Nanobody edits against an Oxynema Hpt domain-containing protein

The target, an Hpt domain-containing protein from Oxynema: MFDFERLEEISGGDLEFQREILEAFLEDSRETLVRVRQSWQSQDAGAIADGAHQIKGSSSNVGASSIQKIALELESQAKQGNLTDTLACIEGLEEQLDGVSLFIRERLSA

The starting nanobody, numbered sequentially rather than by an antibody scheme: QVQLVESGGGLVQVGGSLRLSCVVSGSIFSFYEMGWYRQAPGKRREMVADIITPVVIEYAGSVKGRFTISRDNAKKTSYLQMNNVKPEDTGVYYCRLSNIGDYWGQGTQVTVSS

Predicted complex (target, then binder):
């Protein structure tokens, strides 16, 4: 689920800083994903693609490699106007963000 | 503790088929990714196939269209169906489970003979 070399690079080995980065990423990505799900309900492919693009970029920056791959697929499907699997991608992103929350609690908290 | 046990490796003729299985035992979190990696002699371990979600599946370019990864969540089992195998597919095949940590099986040998 993570590129641990990337996490180490951006945090400089500081676990408290790594936690802060991932908490900010989690909060922002969950907020974006709520809007993406709303856009899916209204069949707004452009808004889905925009939200997916945002999550893809921020997940790449923090080394959330699995989230990045799901966001890339969601963006690609939305840009092609193919909404068949976009709900499953949205649900996969929700599940993976819960995994980030679990990672923070299990690995980065005292 | 999490354990991964691969099975189904062995000798297969060029153009033939083989199915690998990987059974996960032990306590795991509710989410996990499953994948297959391989290592040929003198080469680095490389990704063959990875299920990130039911709809986000990756394949190495060299196996796309010939190999299919699948999983049975009820059995905690991953499968790699290898069709139309080539000599380049020879190597040790490793099952990987990824969640908040990384877990690897001990590997199963696949040898493609002409």
């Amino acid at each position: 689920m993570f590129d641990f070399e990337r996490l180490e690079e951006i945090s400089g080995g500081d676990l408290e800083f790594q936690r802060e980065i991932l908490e900010a990423f989690l909060e922002d990505s969950r907020e974006t994903l709520v809007r993406v799900r709303q856009s899916w309900q209204s069949q707004d492919a452009g808004a889905i693609a925009d939200g997916a693009h945002q999550i893809k970029g921020s997940s790449s920056n923090v080394g959330a490699s699995s989230i990045q791959k799901i966001a890339l697929e969601l963006e690609s499907q939305a840009k092609q106007g193919n909404l068949t699997d976009t709900l499953a991608c949205i649900e996969g992103l929700e599940e993976q963000l819960d995994g980030v929350s679990l990672f923070i609690r299990e690995r980065l908290s005292a | 503790q999490v354990q991964l046990v691969e099975s189904g490796g062995g000798l297969v003729q060029v153009g033939g088929s083989l199915r690998l299985s990987c059974v996960v035992s032990g306590s795991i979190f509710s989410f996990y990714e499953m994948g297959w990696y391989r290592q040929a002699p003198g080469k680095r371990r490389e990704m063959v196939a990875d299920i990130i979600t039911p709809v986000v599946i990756e394949y190495a370019g060299s196996v796309k269209g010939r190999f299919t990864i699948s999983r049975d969540n009820a059995k905690k089992t991953s499968y790699l169906q290898m069709n139309n195998v080539k000599p380049e597919d020879t190597g040790v095949y490793y099952c990987r489970l990824s969640n908040i940590g990384d877990y690897w099986g001990q590997g199963t040998q696949v040898t493609v003979s002409s």

Every structure and every effect on binding described here was computed, not measured.

Trial 1. The edits were E33G+I100L+D102E. The binder's Glu33 (CDR1) had hydrogen-bonded to target Ser66 and Gln96. In CDR3, Ile100 had rested on target Leu102, Phe103 and Glu106, while Asp102 had no steady partner. Together the edits were predicted to disfavor binding strongly, and no reliable pose emerged. Glycine cannot make side-chain hydrogen bonds, a plausible cost, but no edit was isolated.

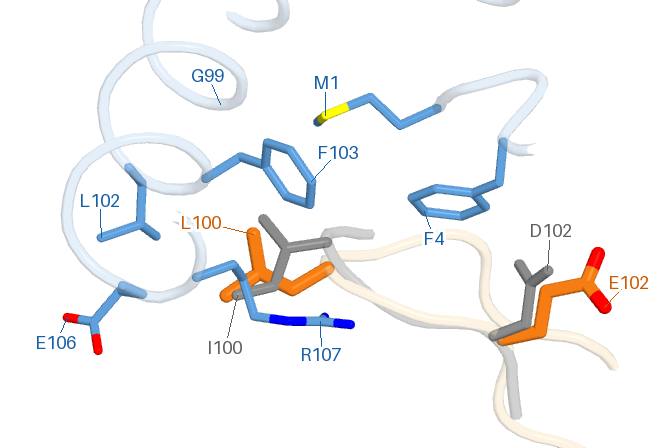
I100L and D102E near target Leu102, Phe103 and Glu106, with old side chains gray, new ones orange and target residues blue. These views use one predicted model apiece and draw its polar contacts as dashes; the text goes by what most predictions agree on, which may be fewer bonds.

Trial 2. F31L+I100R changed CDR1's Phe31, which lay against target Met1, Glu95 and Gly99, along with Ile100 on the Leu102–Phe103 patch. The result was a looser predicted binder than the starting design. It could not be placed with confidence, so I could only suspect that losing a ring and adding a charge had disturbed nonpolar packing.

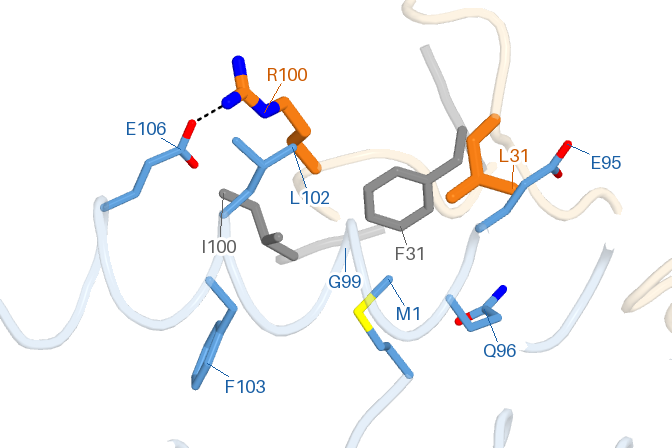
F31L and I100R near target Met1, Glu95, Leu102 and Phe103.

Trial 3. I100R alone replaced the side chain touching target Leu102, Phe103 and Glu106. The prediction was a much worse binder, again without a trustworthy pose. Arginine might have paired with Glu106, but burying its charge against leucine and phenylalanine was probably too costly.

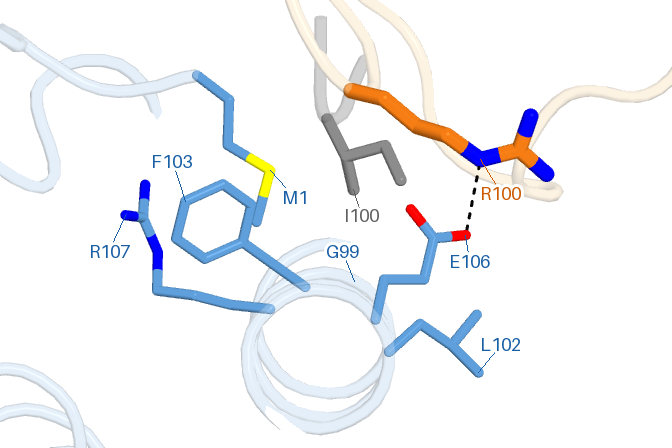
I100R near target Leu102, Phe103, Glu106 and Arg107.

Trial 4. S98N+N99D altered CDR3, where Ser98 had hydrogen-bonded to the backbone of target Met1 and Asn99 had only grazed that residue. The pair was predicted to favor binding and was carried forward. Asn98 bonded to the backbones of target Met1 and Phe2, and its own main chain also bonded to Met1, while Asp99 stayed peripheral. Elsewhere, binder Phe31 gained a backbone hydrogen bond to Gln96, Asp50 a salt bridge to Lys69, and Ile100 a contact with Met1. The longer amide plausibly suited the target's N-terminal backbone, though it was not tested alone.

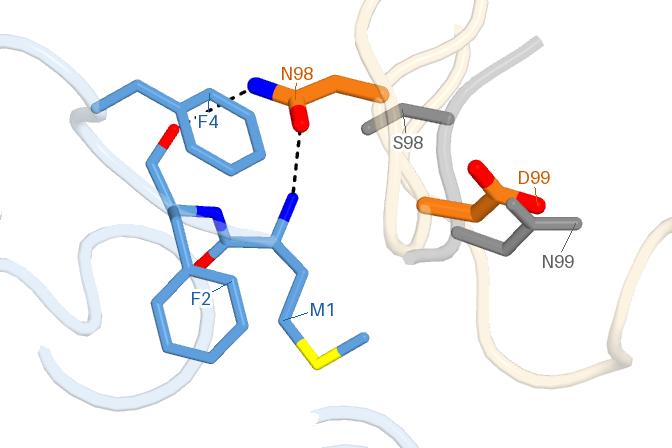
S98N and N99D beside target Met1, Phe2 and Phe4.

Trial 5. T53L+V56F+N98L replaced CDR2's Thr53, on target Ile70, and Val56, on Lys69, Ile70 and Glu73, as well as Asn98 at the target's N-terminus. Modelled binding was far looser than for the best design so far, with no dependable pose. Leucine lacks asparagine's hydrogen-bonding amide, and the bulkier CDR2 residues may have crowded the target helix.

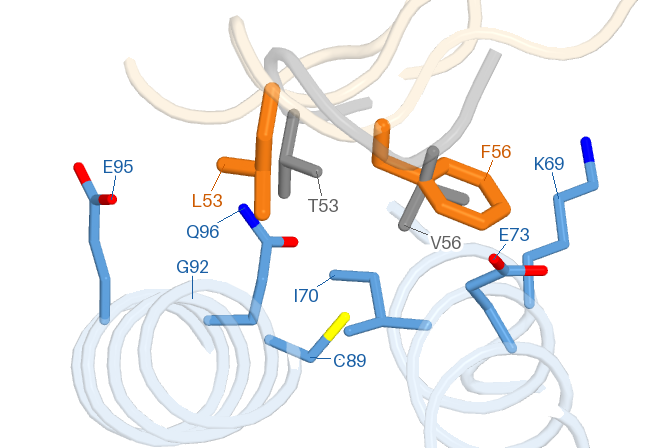
T53L and V56F near target Lys69, Ile70 and Glu73.

Trial 6. I52V shortened a CDR2 side chain lying against target Lys69 and Ile70. This gave a better predicted binder, which became the best design so far. Val52 kept those contacts and added Ser66, although binder Glu58 lost its salt bridge to Lys69. Removing one carbon probably let the loop settle more comfortably on the helix while staying nonpolar.

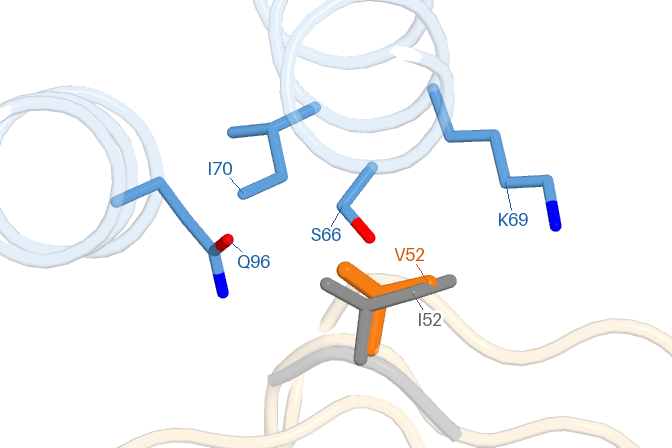
I52V near target Ser66, Lys69 and Ile70.

Trial 7. The edits were F31V+D50S+D99S. Phe31 had covered target Met1, Glu95, Gln96 and Gly99, CDR2's Asp50 had paired with Lys69, and Asp99 had brushed Met1 and Phe2. The combination was computed to disfavor binding heavily. Val31 reached only Glu95 and Gln96, Ser50 lost the salt bridge, and Ser99 remained marginal. Binder Glu58 regained Lys69 and Phe29 picked up Gly99, but Val52 left Ser66. The missing ring and the missing charge could both have contributed.

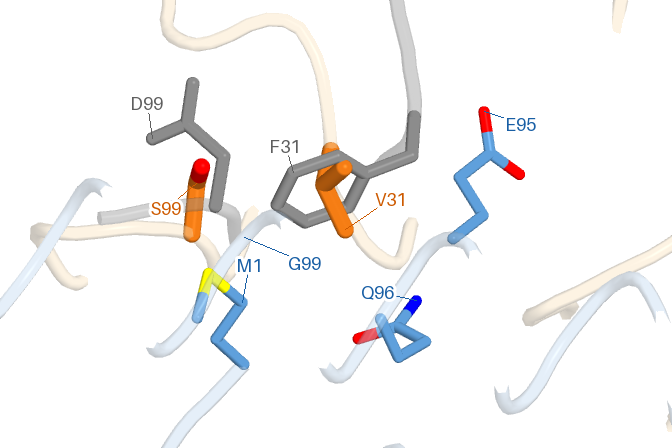
F31V and D99S near target Met1, Glu95, Gln96 and Gly99.

Trial 8. F31Y added a hydroxyl to the ring lying across target Met1, Glu95, Gln96 and Gly99. The resulting binder was expected to be looser than the best design so far. Tyr31 retained only Glu95 and Gln96. A glycine leaves a shallow hollow on a helix, and this one apparently accommodated a plain ring better than one with a polar tip.

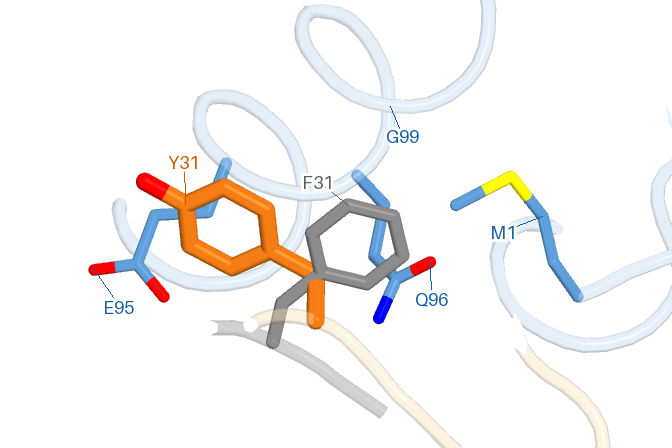
F31Y near target Met1, Glu95, Gln96 and Gly99.

Trial 9. F29Q+F31V+V52T changed CDR1's Phe29, on target Leu102, Phe31, across the Gly99 hollow, and Val52, on Ser66, Lys69 and Ile70. The model indicated a much worse binder. Gln29 still met Leu102, but Val31 held only Glu95 and Thr52 lost Lys69. New contacts from binder Asn98 to Met1 and Ile100 to Leu102 seemingly could not offset the loss of nonpolar surface.

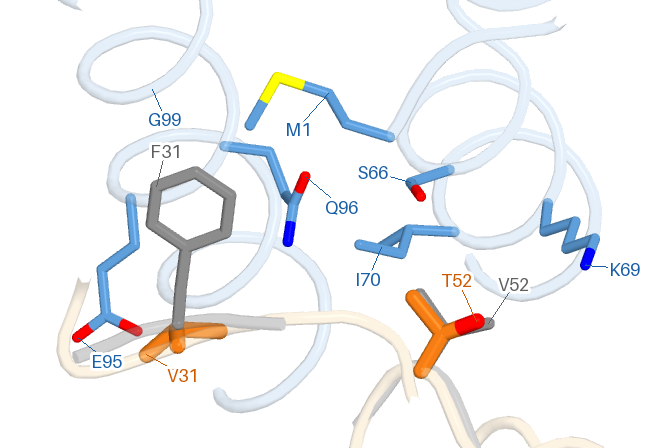
F31V and V52T near target Ser66, Lys69, Ile70 and Glu95.

Trial 10. F31H+V55L+I100V involved Phe31 in its hollow, CDR2's Val55 on target Asp85 and Ala88, and Ile100, by then touching just Phe103. These edits were predicted to disfavor binding. His31 hydrogen-bonded to the Glu95 backbone but lost Gly99, which binder Phe29 now touched along with Met1. Leu55 lost Ala88, and Val100 kept Phe103. The new hydrogen bond may have been a poor trade for the packing given up.

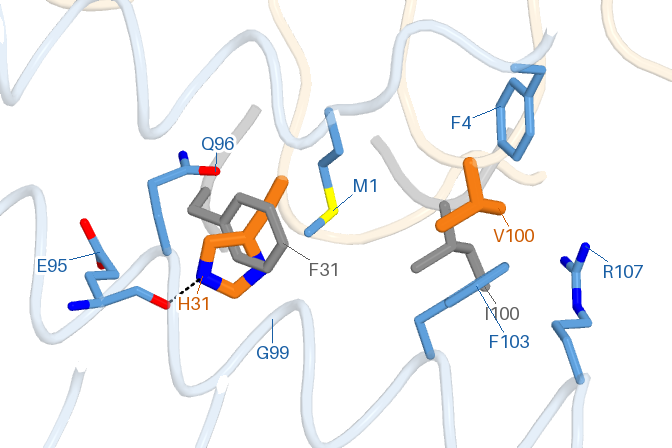
F31H and I100V near target Met1, Glu95, Gly99 and Phe103.

Trial 11. F31I+V52I+N98S replaced the ring over target Gly99 and reverted Val52, on Ser66, Lys69 and Ile70, and Asn98, bonded to Met1 and Phe2. Predicted binding was looser than for the best design so far. Ile31 exchanged Met1 and Gly99 for Asp98, Ile52 lost Ser66, and Ser98 kept only a bond to the Met1 backbone. Binder Val56 also left Lys69, while Glu58 regained it and Ile100 reached Arg107. Undoing earlier gains probably explained part of the drop.

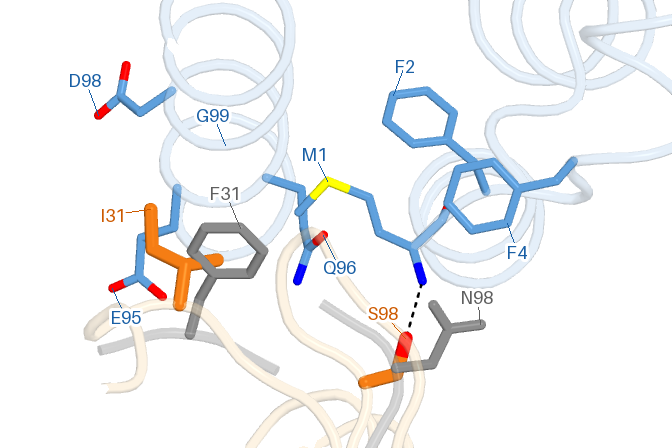
F31I and N98S near target Met1, Phe2, Glu95 and Asp98.

Trial 12. I28V+G101K changed CDR1's Ile28, which had no stable target contact, and CDR3's Gly101, which skimmed target Phe4. The computed outcome was a much worse binder. The contacts were essentially unchanged and did not explain it. CDR3 may have needed glycine's backbone freedom, or lysine may have been unwelcome near target Arg107.

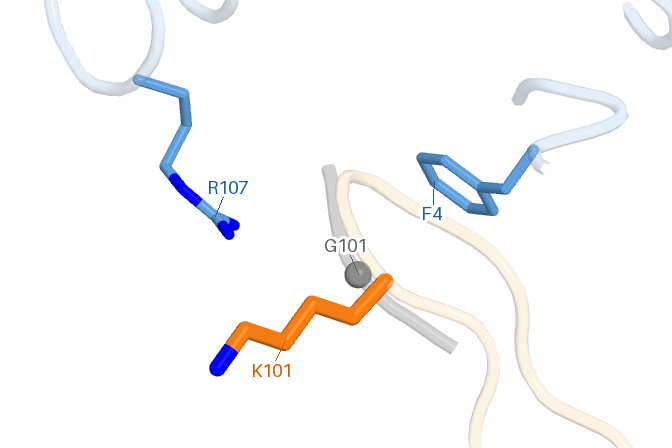
G101K near target Phe4 and Arg107.

Trial 13. S30T+F31W+E33Q all fell in CDR1. Ser30 had grazed target Glu95, Phe31 had spanned Met1, Glu95, Gln96 and Gly99, and Glu33 had bonded to Ser66 and paired with Lys69. The set was predicted to disfavor binding markedly. Thr30 had no steady contact, Trp31 lost Met1 and Gln96, and Gln33 kept Ser66 but ceded the Lys69 salt bridge to binder Glu58. Tryptophan may have been too large for the site, though the edits could not be separated.

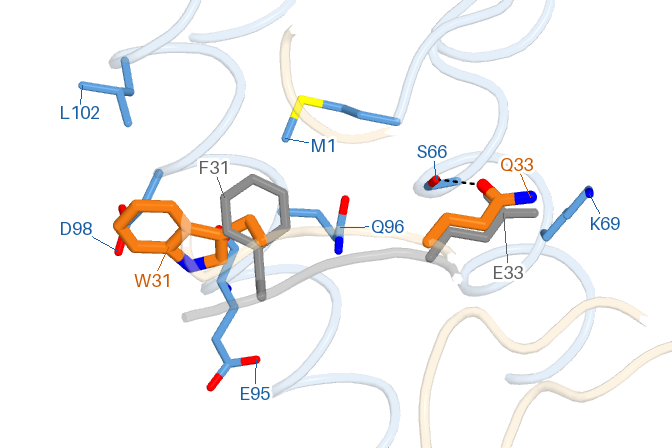
F31W and E33Q near target Ser66, Lys69, Glu95 and Gln96.

Trial 14. F31Y+V55T put hydroxyls on the ring over target Gly99 and on the side chain touching Asp85 and Ala88. The modelled binder was looser than the best design so far. This time Tyr31 kept Met1, Glu95 and Gly99 but lost Gln96. Thr55 made no lasting contact, while binder Ile100 gained Arg107. Both edited sites seemed to prefer nonpolar groups, although tyrosine alone had already been unfavorable.

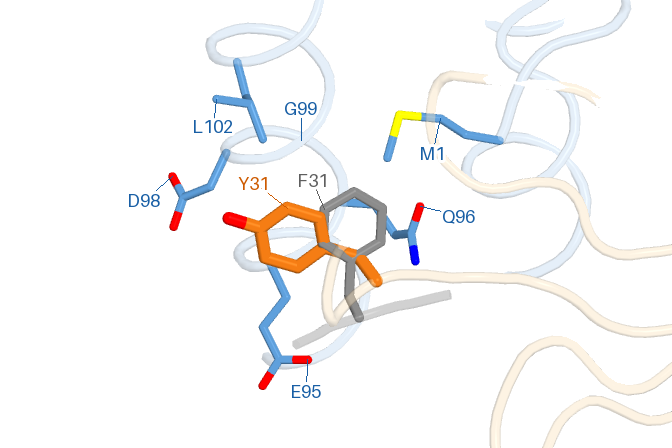
F31Y near target Met1, Glu95, Gln96 and Gly99.

Trial 15. F29S+E33R+I100L replaced Phe29 on target Leu102, Glu33 on Ser66 and Lys69, and Ile100 on Phe103. The prediction was a better binder, and all the edits were kept. Ser29 made only glancing contacts, but Arg33 hydrogen-bonded to Ser65 and Ser66. Leu100 spread across Met1, Phe103, Glu106 and Arg107, with a backbone hydrogen bond to the last. Binder Phe31 gained Asp98, and Glu58 replaced Asp50 as the partner of Lys69. Arginine's reach and leucine's different branching may both have helped. This also suggested that I100L was not the main liability in trial 1.

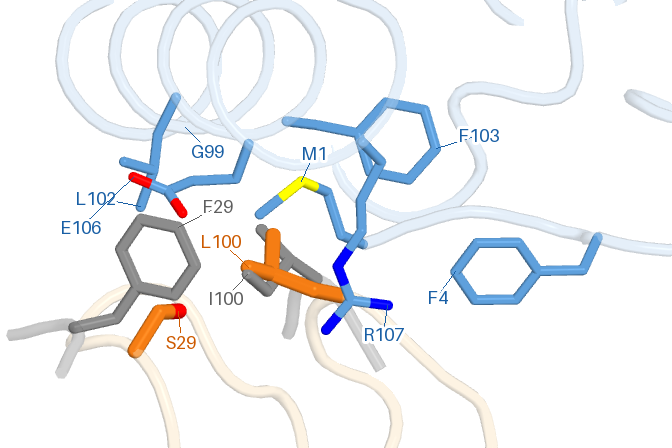
F29S and I100L near target Met1, Leu102, Phe103, Glu106 and Arg107.

Trial 16. E58D shortened the CDR2 side chain that formed a salt bridge with target Lys69. Its predicted influence on binding was neutral, and it was not adopted. Asp58 kept the bridge, and binder Asp50 regained its own. The flexible lysine could presumably reach either length of acid.

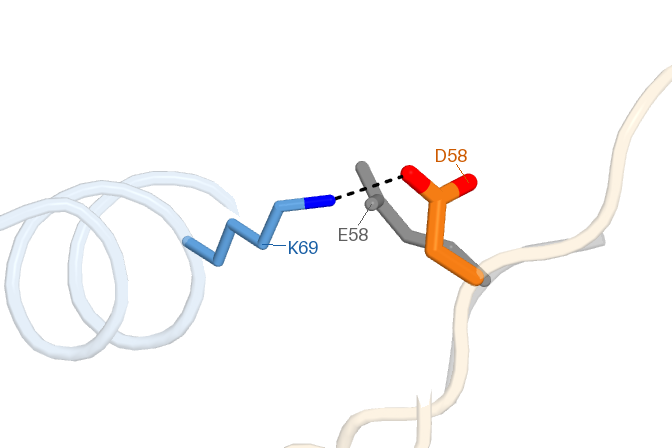
E58D beside target Lys69.

The best design overall came from trial 15 and carried F29S+E33R+I52V+S98N+N99D+I100L. It had a confidently modelled interface and was predicted to bind far better than the start.

Its sequence: QVQLVESGGGLVQVGGSLRLSCVVSGSISSFYRMGWYRQAPGKRREMVADIVTPVVIEYAGSVKGRFTISRDNAKKTSYLQMNNVKPEDTGVYYCRLNDLGDYWGQGTQVTVSS

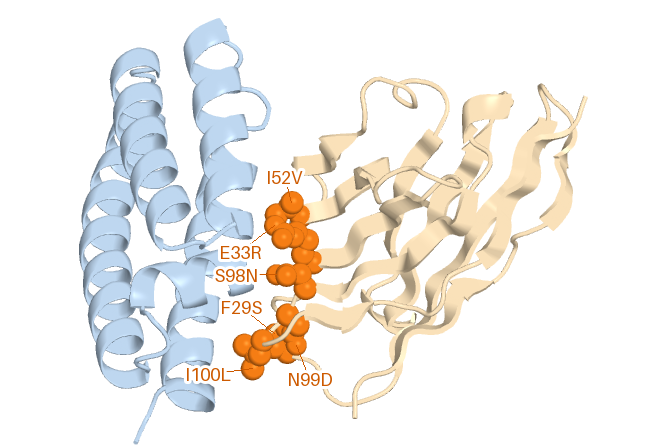
The final complex, with the target pale blue, the binder pale orange and side chains that differ from the start as orange spheres.

For this target, the predictions favored phenylalanine at binder position 31, covering target Met1 and the helix from Glu95 to Leu102. Every replacement appeared in a poorer design, though only tyrosine was tested alone. Position 100 suited a nonpolar residue against target Phe103, with leucine in the best design and arginine strongly disfavored. Asparagine at 98 suited the target's N-terminal backbone, and position 33 appeared to need a hydrogen-bonding side chain able to reach Ser66, here arginine.

In CDR2, the predictions favored compact residues: Val52, Thr53 and Val56 around target Ile70, and Val55 against Ala88. Either acid served at 58 opposite Lys69, although that salt bridge did not track the predicted gains, and the ring at 29 could be spared. The changes to avoid, on the weaker evidence of combined edits, were extra bulk or hydroxyls on the CDR2 contacts, glycine at 33 and lysine in place of Gly101.